Antibody Fv edits against a Cro/CI family regulator

The target is a Cro/CI family transcriptional regulator from Oceanospirillales, or possibly one domain of it.

Target sequence: MNTYQKLLKRFDGNKSRVAKALGISQPAVTQWKGVIPRSQADRVDELTGGEISIAEIVRDHRRARQVRDK

Starting antibody Fv, numbered sequentially along each chain: VH: QVQLVQSGAEMKKPGSSVKVSCKASGGTDDSEKTDWVRQAPGQGLEWMGGIWTFLGTTKYAEKFQGRLTITADRATNTAYMELSSLRFEDTAIYYCARAARRRKPTRPLGYWGQGTLVTVSS VL: DIVMTQSPLSLPVTPGEPASISCRSNQSLENEIGIIYLNWYLQRPGQSPQVLIYFASNRFPGVPDRFSGSGSGTDFTLKISRVEAEDVGVYYCMQIMQIPDTFGPGTKVDIK

Modelled complex:
Amino acid sequence: MNTYQKLLKRFDGNKSRVAKALGISQPAVTQWKGVIPRSQADRVDELTGGEISIAEIVRDHRRARQVRDK
Amino acid sequence: QVQLVQSGAEMKKPGSSVKVSCKASGGTDDSEKTDWVRQAPGQGLEWMGGIWTFLGTTKYAEKFQGRLTITADRATNTAYMELSSLRFEDTAIYYCARAARRRKPTRPLGYWGQGTLVTVSS
Amino acid sequence: DIVMTQSPLSLPVTPGEPASISCRSNQSLENEIGIIYLNWYLQRPGQSPQVLIYFASNRFPGVPDRFSGSGSGTDFTLKISRVEAEDVGVYYCMQIMQIPDTFGPGTKVDIK
């Protein structure tokens, strides 16, 4: 389970609650396409008290880019 | 074990600037955020600002906006603060503090430097 | 800015006895998923601050279990179950909910 899935699970699958907690729109969360952007890494780390860390988010983002850039 | 070593004490005149370094040594670099906290003689702790070393993002307390600059050099694992337009009330011990990047917990400031006394006098 | 207060400001203690320090914020430090952005630090005489408790109730690794934190919302407590001589110093609560991060004024704990 990647960091996006963990974040969504903490909010019972509710993208609108995730968006509200981060101060962004729900469409922005949908446009993440299952990968937390680097620009939100510090906010997600802060929001979850480090349960979902910057390092884990960056790792997942890097892995997703490597698959996409083939 | 991570240790933070700061540059030595500084004697400065009003209107000048000071740059304080904070180098992490020992162990693996675990810092994701480096904060600067100062303490005037006989006073409590005051947060000044910080940098998320991986992201490069900085945040400053509003009272220091415009004269405080925080930077980091990841190659040397060193953070810096530079405070300009020094005044007598800037006389304080300046501490750097870091949270671990790869170890839990990642939010509390678990590692503190020894402090750098900056004295502003004419 | 979030204003932090502490009580008492000075706490004389007898070794072996319990001690309790209160911290209060003027805004809730708890987010919607239950994270409480309140940390406790000890500054021993002549030393840098050191973290004791993070997120109100979690001991930082290596901190003795005689230290405990509790509280929610705007009211927080640090307890020392049996004070030791090495526990003298100034205890600060610190909020990290809202920039600028702010400290309480400190509680000086000393042997009476």
């Amino acid at each position: 389970m990647n960091t996006y899935q963990k974040l969504l699970k903490r909010f019972d699958g509710n993208k609108s609650r995730v968006a509200k907690a981060l101060g962004i729109s729900q469409p922005a969360v949908t446009q993440w396409k299952g990968v937390i952007p680097r620009s939100q890494a510090d906010r997600v780390d802060e929001l979850t008290g480090g349960e979902i860390s910057i390092a884990e988010i960056v790792r997942d983002h890097r892995r997703a880019r490597q698959v996409r850039d083939k | 074990q991570v240790q933070l070593v700061q540059s030595g004490a500084e004697m400065k005149k009003p209107g000048s600037s000071v740059k304080v370094s904070c180098k992490a040594s020992g162990g693996t670099d675990d810092s994701e955020k480096t904060d600067w906290v100062r303490q005037a003689p006989g006073q409590g702790l005051e947060w000044m600002g910080g940098i998320w070393t991986f992201l490069g993002t900085t945040k400053y307390a509003e009272k220091f906006q415009g004269r405080l600059t925080i930077t980091a050099d990841r190659a040397t694992n060193t953070a810096y603060m530079e405070l300009s337009s020094l005044r007598f009330e800037d006389t304080a011990i300046y501490y750097c503090a870091r949270a671990a990047r790869r170890r839990k917990p990642t939010r509390p400031l678990g590692y503190w430097g020894q402090g750098t006394l900056v004295t502003v006098s004419s | 800015d979030i204003v932090m207060t502490q009580s008492p400001l000075s706490l004389p203690v007898t070794p072996g006895e319990p001690a309790s320090i209160s911290c209060r914020s003027n805004q809730s430090l708890e987010n919607e998923i239950g994270i409480i952005y309140l940390n406790w630090y000890l500054q021993r005489p002549g030393q840098s601050p050191q973290v004791l408790i993070y997120f109100a109730s979690n001991r930082f690794p290596g901190v003795p279990d005689r230290f405990s934190g509790s509280g929610s919302g705007t009211d927080f407590t640090l307890k020392i179950s049996r004070v030791e001589a090495e526990d003298v110093g100034v205890y600060y609560c610190m909020q990290i909910m809202q920039i600028p991060d702010t400290f309480g004024p400190g509680t000086k704990v000393d042997i009476k």

All structures and binding outcomes here are computed predictions, not experimental measurements.

1. Problem: Light-chain Ile35, in CDR-L1, rests against target Thr48 and Gly49. What does Ile35Val do? Solution: Predicted binding is improved, and this candidate becomes the working design. Val35 keeps only the Thr48 contact. Light-chain Ile33 gains a backbone hydrogen bond to target Arg10, and heavy-chain Arg107 meets target Gly50 as heavy-chain Lys104 loses its bond there. The shorter side chain may let neighboring residues settle better.

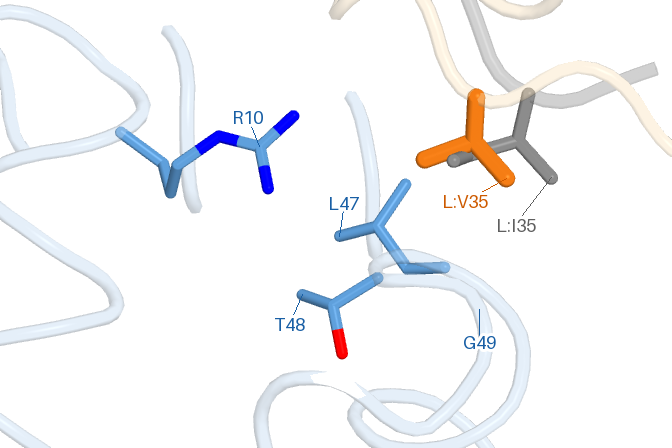
Light-chain Ile35Val is shown with the old side chain gray, the new one orange, and target Arg10, Leu47, Thr48 and Gly49 blue. Dashes in these pictures mark polar contacts in a single prediction; the discussion ignores those that don't recur across predictions.

2. Problem: Heavy-chain Pro105, in CDR-H3, has no consistent target contact. How does Pro105Arg fare? Solution: The edit is expected to hurt and is dropped. Arg105 only grazes target Gly49, Gly50 and Glu51. Heavy-chain Lys104 loses its bonds to target Glu51 and Glu56, while heavy-chain Glu32 gains contact with target Ala55 but nears the like-charged Asp45. These shifts may cost more than arginine adds.

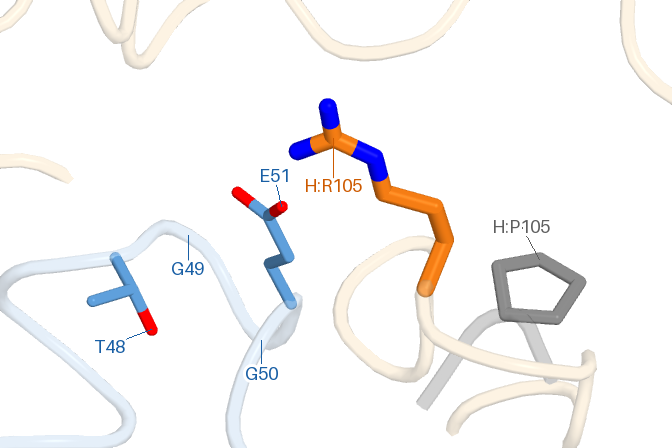
Heavy-chain Pro105Arg appears with target Thr48, Gly49, Gly50 and Glu51.

3. Problem: Heavy-chain Thr106, beside the noncontacting Pro105, brushes target Gly50 and Ser53. What if Pro105Arg comes with Thr106Ser? Solution: Predicted binding is reduced, so the working design stands. The candidate cannot be placed reliably on the target, leaving no contacts to explain the result.

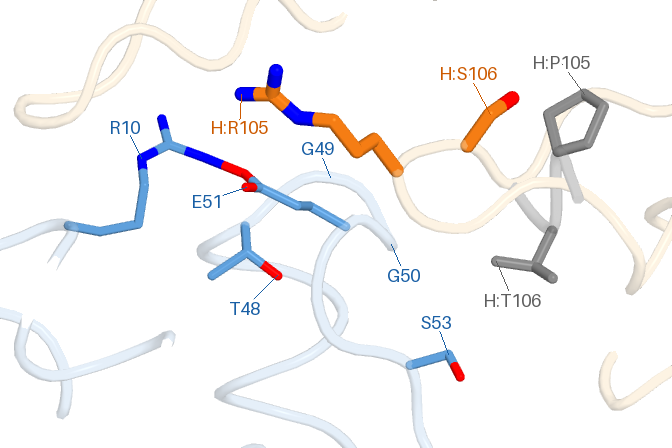
Heavy-chain Pro105Arg and Thr106Ser are overlaid on the earlier design's pose, near target Gly50, Glu51 and Ser53.

4. Problem: Heavy-chain Trp52, in CDR-H2, grazes target Ile54. Light-chain Ile33, in CDR-L1, lies against target Phe11, Leu47 and Thr48 and makes a backbone hydrogen bond to Arg10. What follows from heavy-chain Trp52Tyr with light-chain Ile33Leu? Solution: The pair is expected to help, and both edits are kept. Tyr52 sits against target Asp42 and Ile54, while Leu33 retains the packing partners without the hydrogen bond. Heavy-chain Lys104 loses its bonds to target Glu51 and Glu56. The smaller ring may fit better, though neither edit is tested alone.

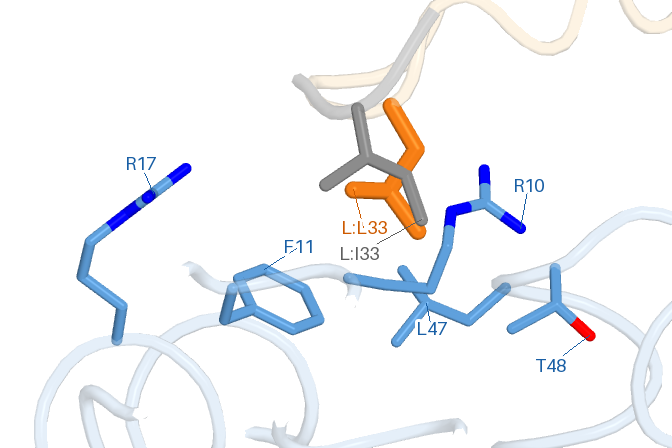
Light-chain Ile33Leu is drawn with target Arg10, Phe11, Leu47 and Thr48.

5. Problem: Heavy-chain Leu55, in CDR-H2, nestles against target Ala41, Asp42 and Ile54. Light-chain Glu32, in CDR-L1, skims target Phe11, Ala21 and Leu47. How do heavy-chain Leu55Arg and light-chain Glu32Leu fare together? Solution: Predicted binding is greatly reduced, and neither is kept. Arg55 forms a salt bridge with target Asp42 and a hydrogen bond to the Ser39 backbone, and Leu32 meets target Phe11. However, heavy-chain Tyr52 loses target Asp42 and Ile54, suggesting that the new polar bonds cannot replace close packing.

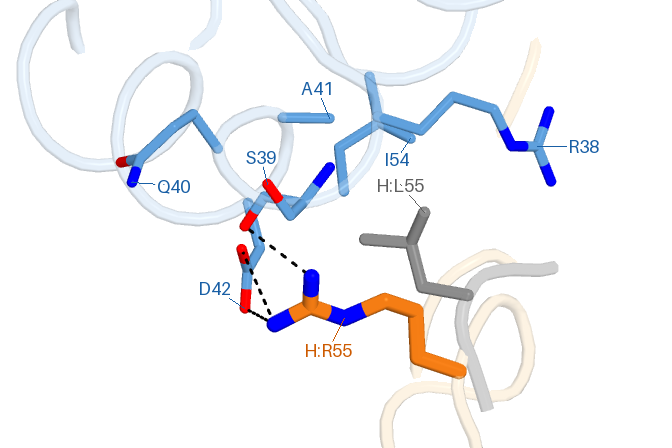
Heavy-chain Leu55Arg appears with target Ser39, Ala41, Asp42 and Ile54.

6. Problem: Heavy-chain Leu55 still covers target Ala41, Asp42 and Ile54, and light-chain Glu32 keeps its glancing contacts. What about heavy-chain Leu55Pro with light-chain Glu32Ser? Solution: These edits are expected to hurt badly and are discarded. No dependable binding geometry emerges. Proline might remove packing and distort CDR-H2, but the serine could also contribute.

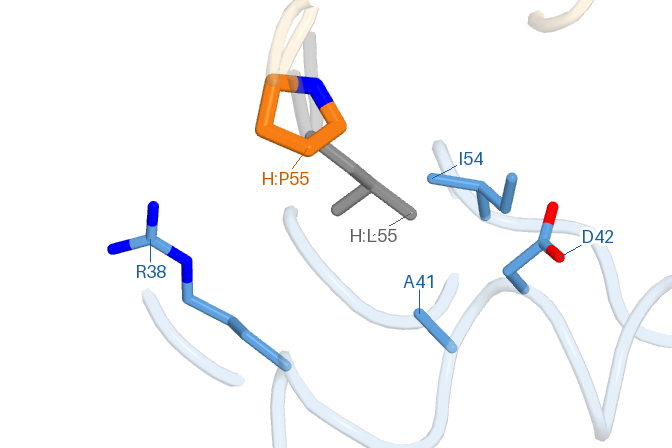
Heavy-chain Leu55Pro is shown with target Arg38, Ala41, Asp42 and Ile54.

7. Problem: Heavy-chain Thr106 lightly touches target Gly50, and light-chain Asn31, in CDR-L1, hydrogen-bonds to the backbone of target Leu47. What do heavy-chain Thr106Arg and light-chain Asn31Leu do? Solution: Predicted binding is sharply reduced, and the working design stays. The candidate's placement is uncertain. Leucine's side chain cannot make asparagine's hydrogen bond, which is one plausible cause, and arginine's bulk is another.

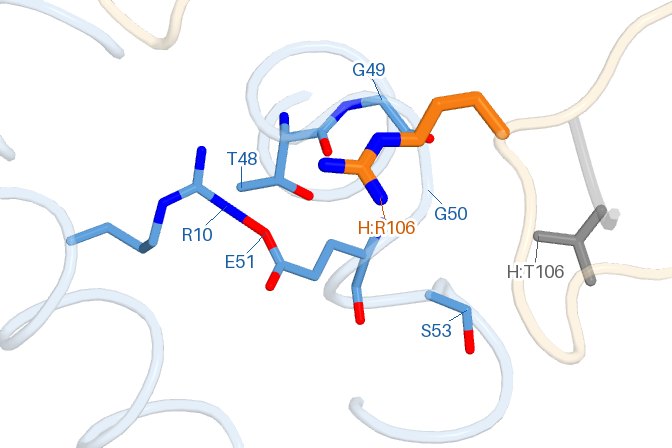
Heavy-chain Thr106Arg is overlaid on the earlier design's pose, near target Gly49, Gly50, Glu51 and Ser53.

8. Problem: Light-chain Leu33 sits against target Phe11, Leu47 and Thr48. What is the effect of Leu33Phe? Solution: This single edit greatly reduces predicted binding and is dropped. Phe33 contacts target Arg10, Phe11 and Leu47, but both it and light-chain Val35 lose target Thr48. The patch appears to suit a branched aliphatic side chain better than a broad, rigid ring.

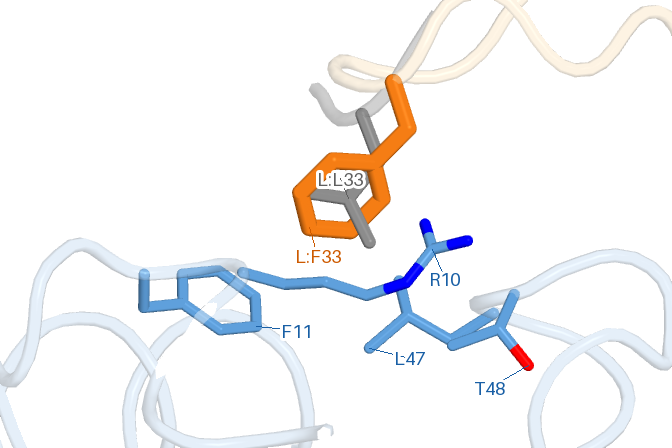
Light-chain Leu33Phe appears with target Arg10, Phe11, Leu47 and Thr48.

9. Problem: Light-chain Asn31 bonds to the backbone of target Leu47, while light-chain Leu33 touches target Phe11, Leu47 and Thr48. How does a candidate with Asn31Val and Leu33His fare? Solution: A large reduction in binding is predicted, so neither edit stays. The modelled complex is too uncertain to read. Losing the hydrogen-bonding amide, or putting a polar ring on a nonpolar patch, could be responsible.

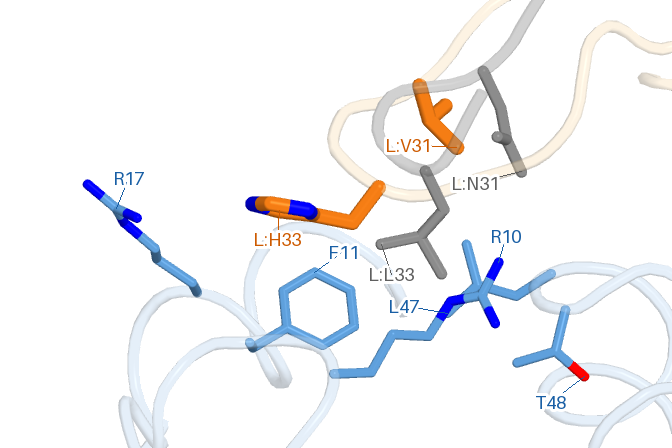
Light-chain Asn31Val and Leu33His are drawn with target Arg10, Phe11, Leu47 and Thr48.

10. Problem: Heavy-chain Glu32, in CDR-H1, leans on target Ile54, and light-chain Glu32 grazes target Phe11, Ala21 and Leu47. What happens with heavy-chain Glu32Leu and light-chain Glu32Pro? Solution: The pair is expected to hurt severely and is set aside. Neither new residue holds a target contact. Heavy-chain Arg101 leaves target Ala55, and heavy-chain Arg107 trades packing against target Gly49 for Asp45. The edits may shift the loops, though their separate effects are unknown.

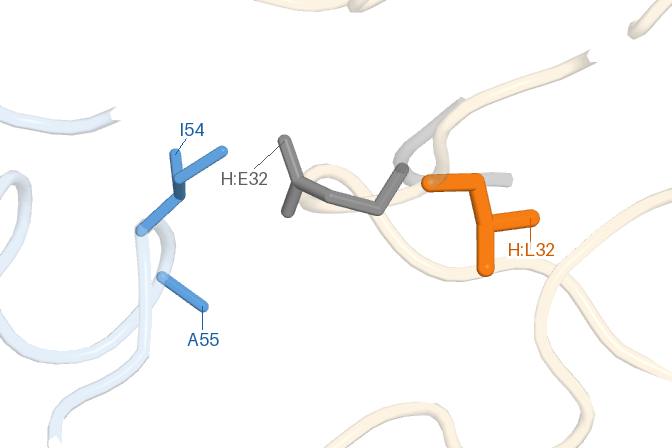
Heavy-chain Glu32Leu is shown with target Ile54 and Ala55.

11. Problem: Heavy-chain Pro105 still lacks a lasting target contact. What does Pro105Arg do now that the working design includes heavy-chain Tyr52 and light-chain Leu33? Solution: Predicted binding is essentially unchanged, and proline stays. Arg105 lies against target Glu51, and heavy-chain Asp30 and Ser31 reach target Ala55. Heavy-chain Glu32, Arg101 and Arg107 lose packing with target Ile54, Ala55 and Glu46, respectively, so gains and losses may cancel.

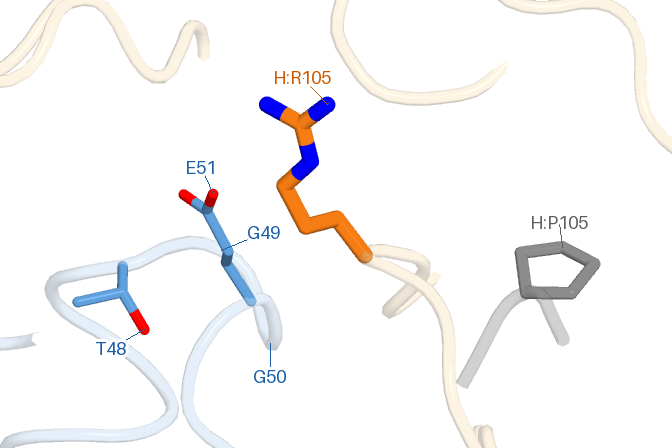
Heavy-chain Pro105Arg appears near target Thr48, Gly49, Gly50 and Glu51, with the old binder overlaid on the new pose.

12. Problem: Heavy-chain Tyr52 contacts target Asp42 and Ile54. Light-chain Tyr37, in CDR-L1, rests on target Glu46 and hydrogen-bonds to its backbone. What comes of heavy-chain Tyr52Asn with light-chain Tyr37Leu? Solution: Predicted binding is reduced, and both tyrosines remain. Asn52 merely brushes target Ile54, as Leu37 does target Glu46. Heavy-chain Arg107 gains a salt bridge to that glutamate, which apparently does not make up for the lost packing.

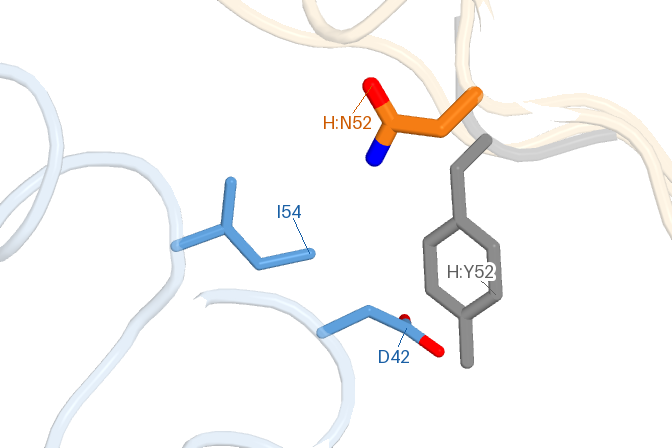
Heavy-chain Tyr52Asn is drawn with target Asp42 and Ile54.

13. Problem: In CDR-H3, heavy-chain Arg101 lies against target Ala55, and heavy-chain Lys104 skims target Gly50, Glu51 and Glu56. What do Arg101Ser and Lys104Asp do? Solution: They are expected to hurt greatly and are not kept. No trustworthy pose is available, but removing positive charges and adding a negative one plausibly disfavors this acidic surface.

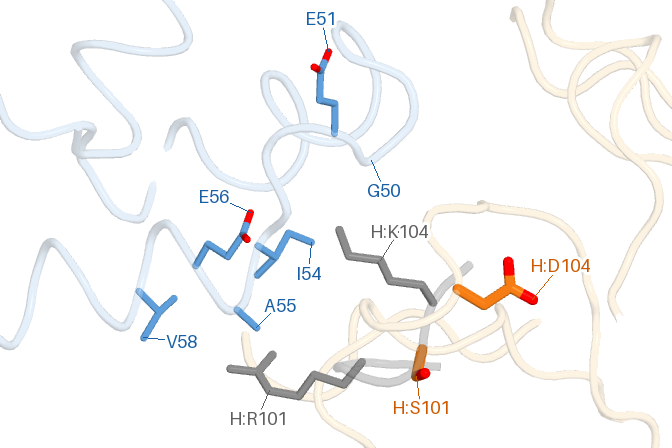
Heavy-chain Arg101Ser and Lys104Asp are overlaid on the earlier design's pose, near target Gly50, Glu51, Ala55 and Glu56.

14. Problem: Heavy-chain Phe54, in CDR-H2, grazes target Arg38, while light-chain Tyr37 rests on target Glu46 and bonds to its backbone. How do heavy-chain Phe54Ser and light-chain Tyr37Phe fare? Solution: Predicted binding is improved, and both enter the working design. Ser54 makes a backbone hydrogen bond to target Arg38, and Phe37 stays against target Glu46 without the hydroxyl's bond. Serine may let its loop approach more closely while phenylalanine preserves the ring contact, but the credit cannot be divided.

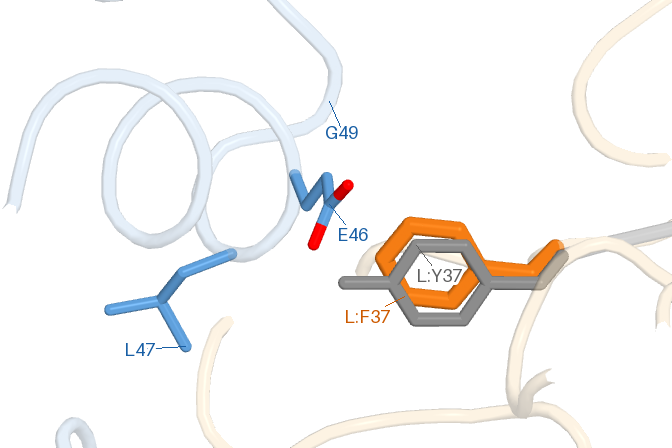
Light-chain Tyr37Phe appears with target Glu46, Leu47 and Gly49.

15. Problem: Heavy-chain Tyr52 now contacts target Asp42, Glu46 and Ile54, with a hydrogen bond to Glu46. Heavy-chain Leu55 covers target Ala41, Asp42 and Ile54. What follows from Tyr52Asn with Leu55Thr? Solution: Predicted binding is greatly reduced, and the candidate is dropped. Asn52 only skims target Asp42 and Ile54, and Thr55 has no stable contact. Heavy-chain Ser54 loses its bond to target Arg38, and heavy-chain Lys59 its salt bridge to target Asp42. The smaller polar side chains probably leave this patch poorly covered.

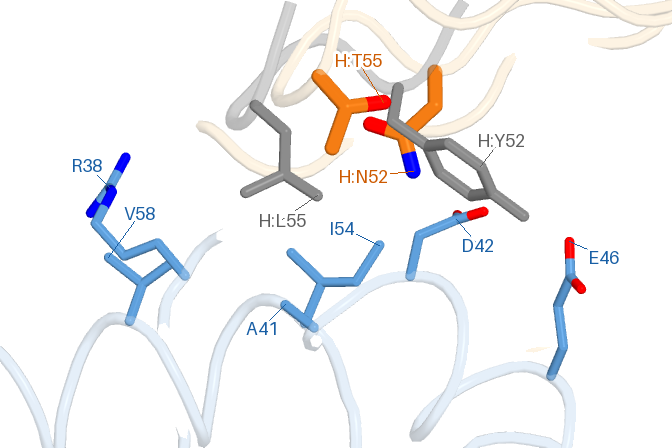
Heavy-chain Tyr52Asn and Leu55Thr are shown with target Ala41, Asp42, Glu46 and Ile54.

16. Problem: Heavy-chain Glu32 touches target Ile54, while light-chain Ile96, in CDR-L3, has no regular target partner. What about heavy-chain Glu32Leu with light-chain Ile96Leu? Solution: The edits are expected to hurt badly and are discarded. Leu32 still meets target Ile54, and Leu96 gains no contact, so the edited sites explain little. The cause may be indirect, since heavy-chain Ser54 loses target Arg38 and heavy-chain Leu55 loses target Ala41 and Ile54.

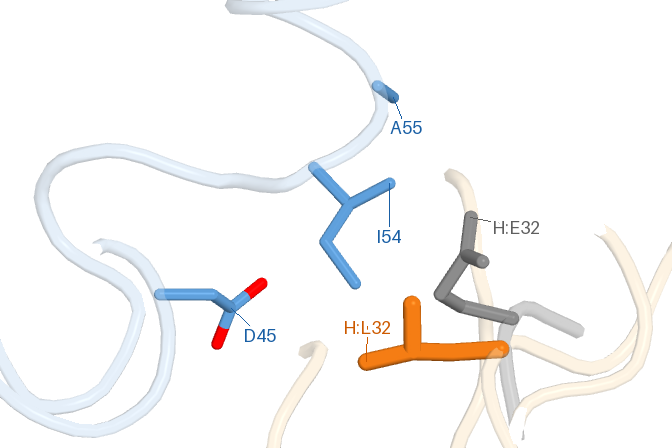
Heavy-chain Glu32Leu is drawn with target Asp45, Ile54 and Ala55.

17. Problem: Heavy-chain Pro105 remains without a steady target partner. What does Pro105Arg do with heavy-chain Ser54 and light-chain Phe37 in place? Solution: It reduces predicted binding, so proline is retained. Arg105 just brushes target Gly50 and Glu51. Heavy-chain Ser54, Arg101 and Arg107 lose target Arg38, Ala55 and Gly49, respectively. Arginine again seems to add too little to outweigh the contacts it disturbs.

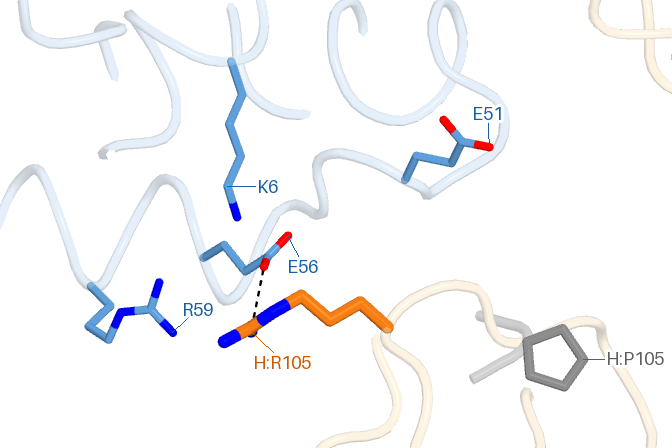
Heavy-chain Pro105Arg appears near target Lys6, Glu51, Glu56 and Arg59, with the old binder overlaid on the new pose.

The best design overall is candidate 14, with predicted binding greatly improved over the start and a moderately confident modelled interface. It carries heavy-chain Trp52Tyr and Phe54Ser, and light-chain Ile33Leu, Ile35Val and Tyr37Phe.

Final sequence: VH: QVQLVQSGAEMKKPGSSVKVSCKASGGTDDSEKTDWVRQAPGQGLEWMGGIYTSLGTTKYAEKFQGRLTITADRATNTAYMELSSLRFEDTAIYYCARAARRRKPTRPLGYWGQGTLVTVSS VL: DIVMTQSPLSLPVTPGEPASISCRSNQSLENELGVIFLNWYLQRPGQSPQVLIYFASNRFPGVPDRFSGSGSGTDFTLKISRVEAEDVGVYYCMQIMQIPDTFGPGTKVDIK

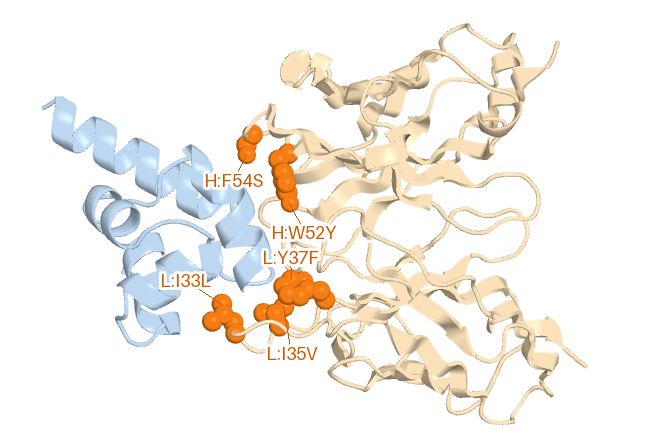
The final complex is shown with the target pale blue, the binder pale orange, and side chains that differ from the start as orange spheres.

On the heavy chain, the predictions favor an aromatic Tyr52 and a nonpolar Leu55 over target Asp42 and Ile54, with a small Ser54 beside target Arg38. Positive side chains appear to suit the acidic surface: heavy-chain Lys59 pairs with target Asp42 and Glu46, and heavy-chain Arg107 with target Asp45. Heavy-chain Arg101 and Lys104 reach target Ala55 and Gly50.

On the light chain, they favor a hydrogen-bonding Asn31 at the backbone of target Leu47, an aliphatic Leu33 against target Phe11, Leu47 and Thr48, and a compact Val35. The rings of light-chain Phe37 and Phe55 cover target Glu46 and Gly49.

The predictions argue against phenylalanine at light-chain position 33 and show no benefit from arginine at heavy-chain position 105. Less certainly, because the evidence comes from paired edits, they disfavor replacing heavy-chain Glu32 or Leu55, replacing light-chain Asn31 or Glu32, removing the rings at heavy-chain position 52 and light-chain position 37, and stripping positive charge from CDR-H3. Overall, they favor preserving existing packing over adding a salt bridge at its expense.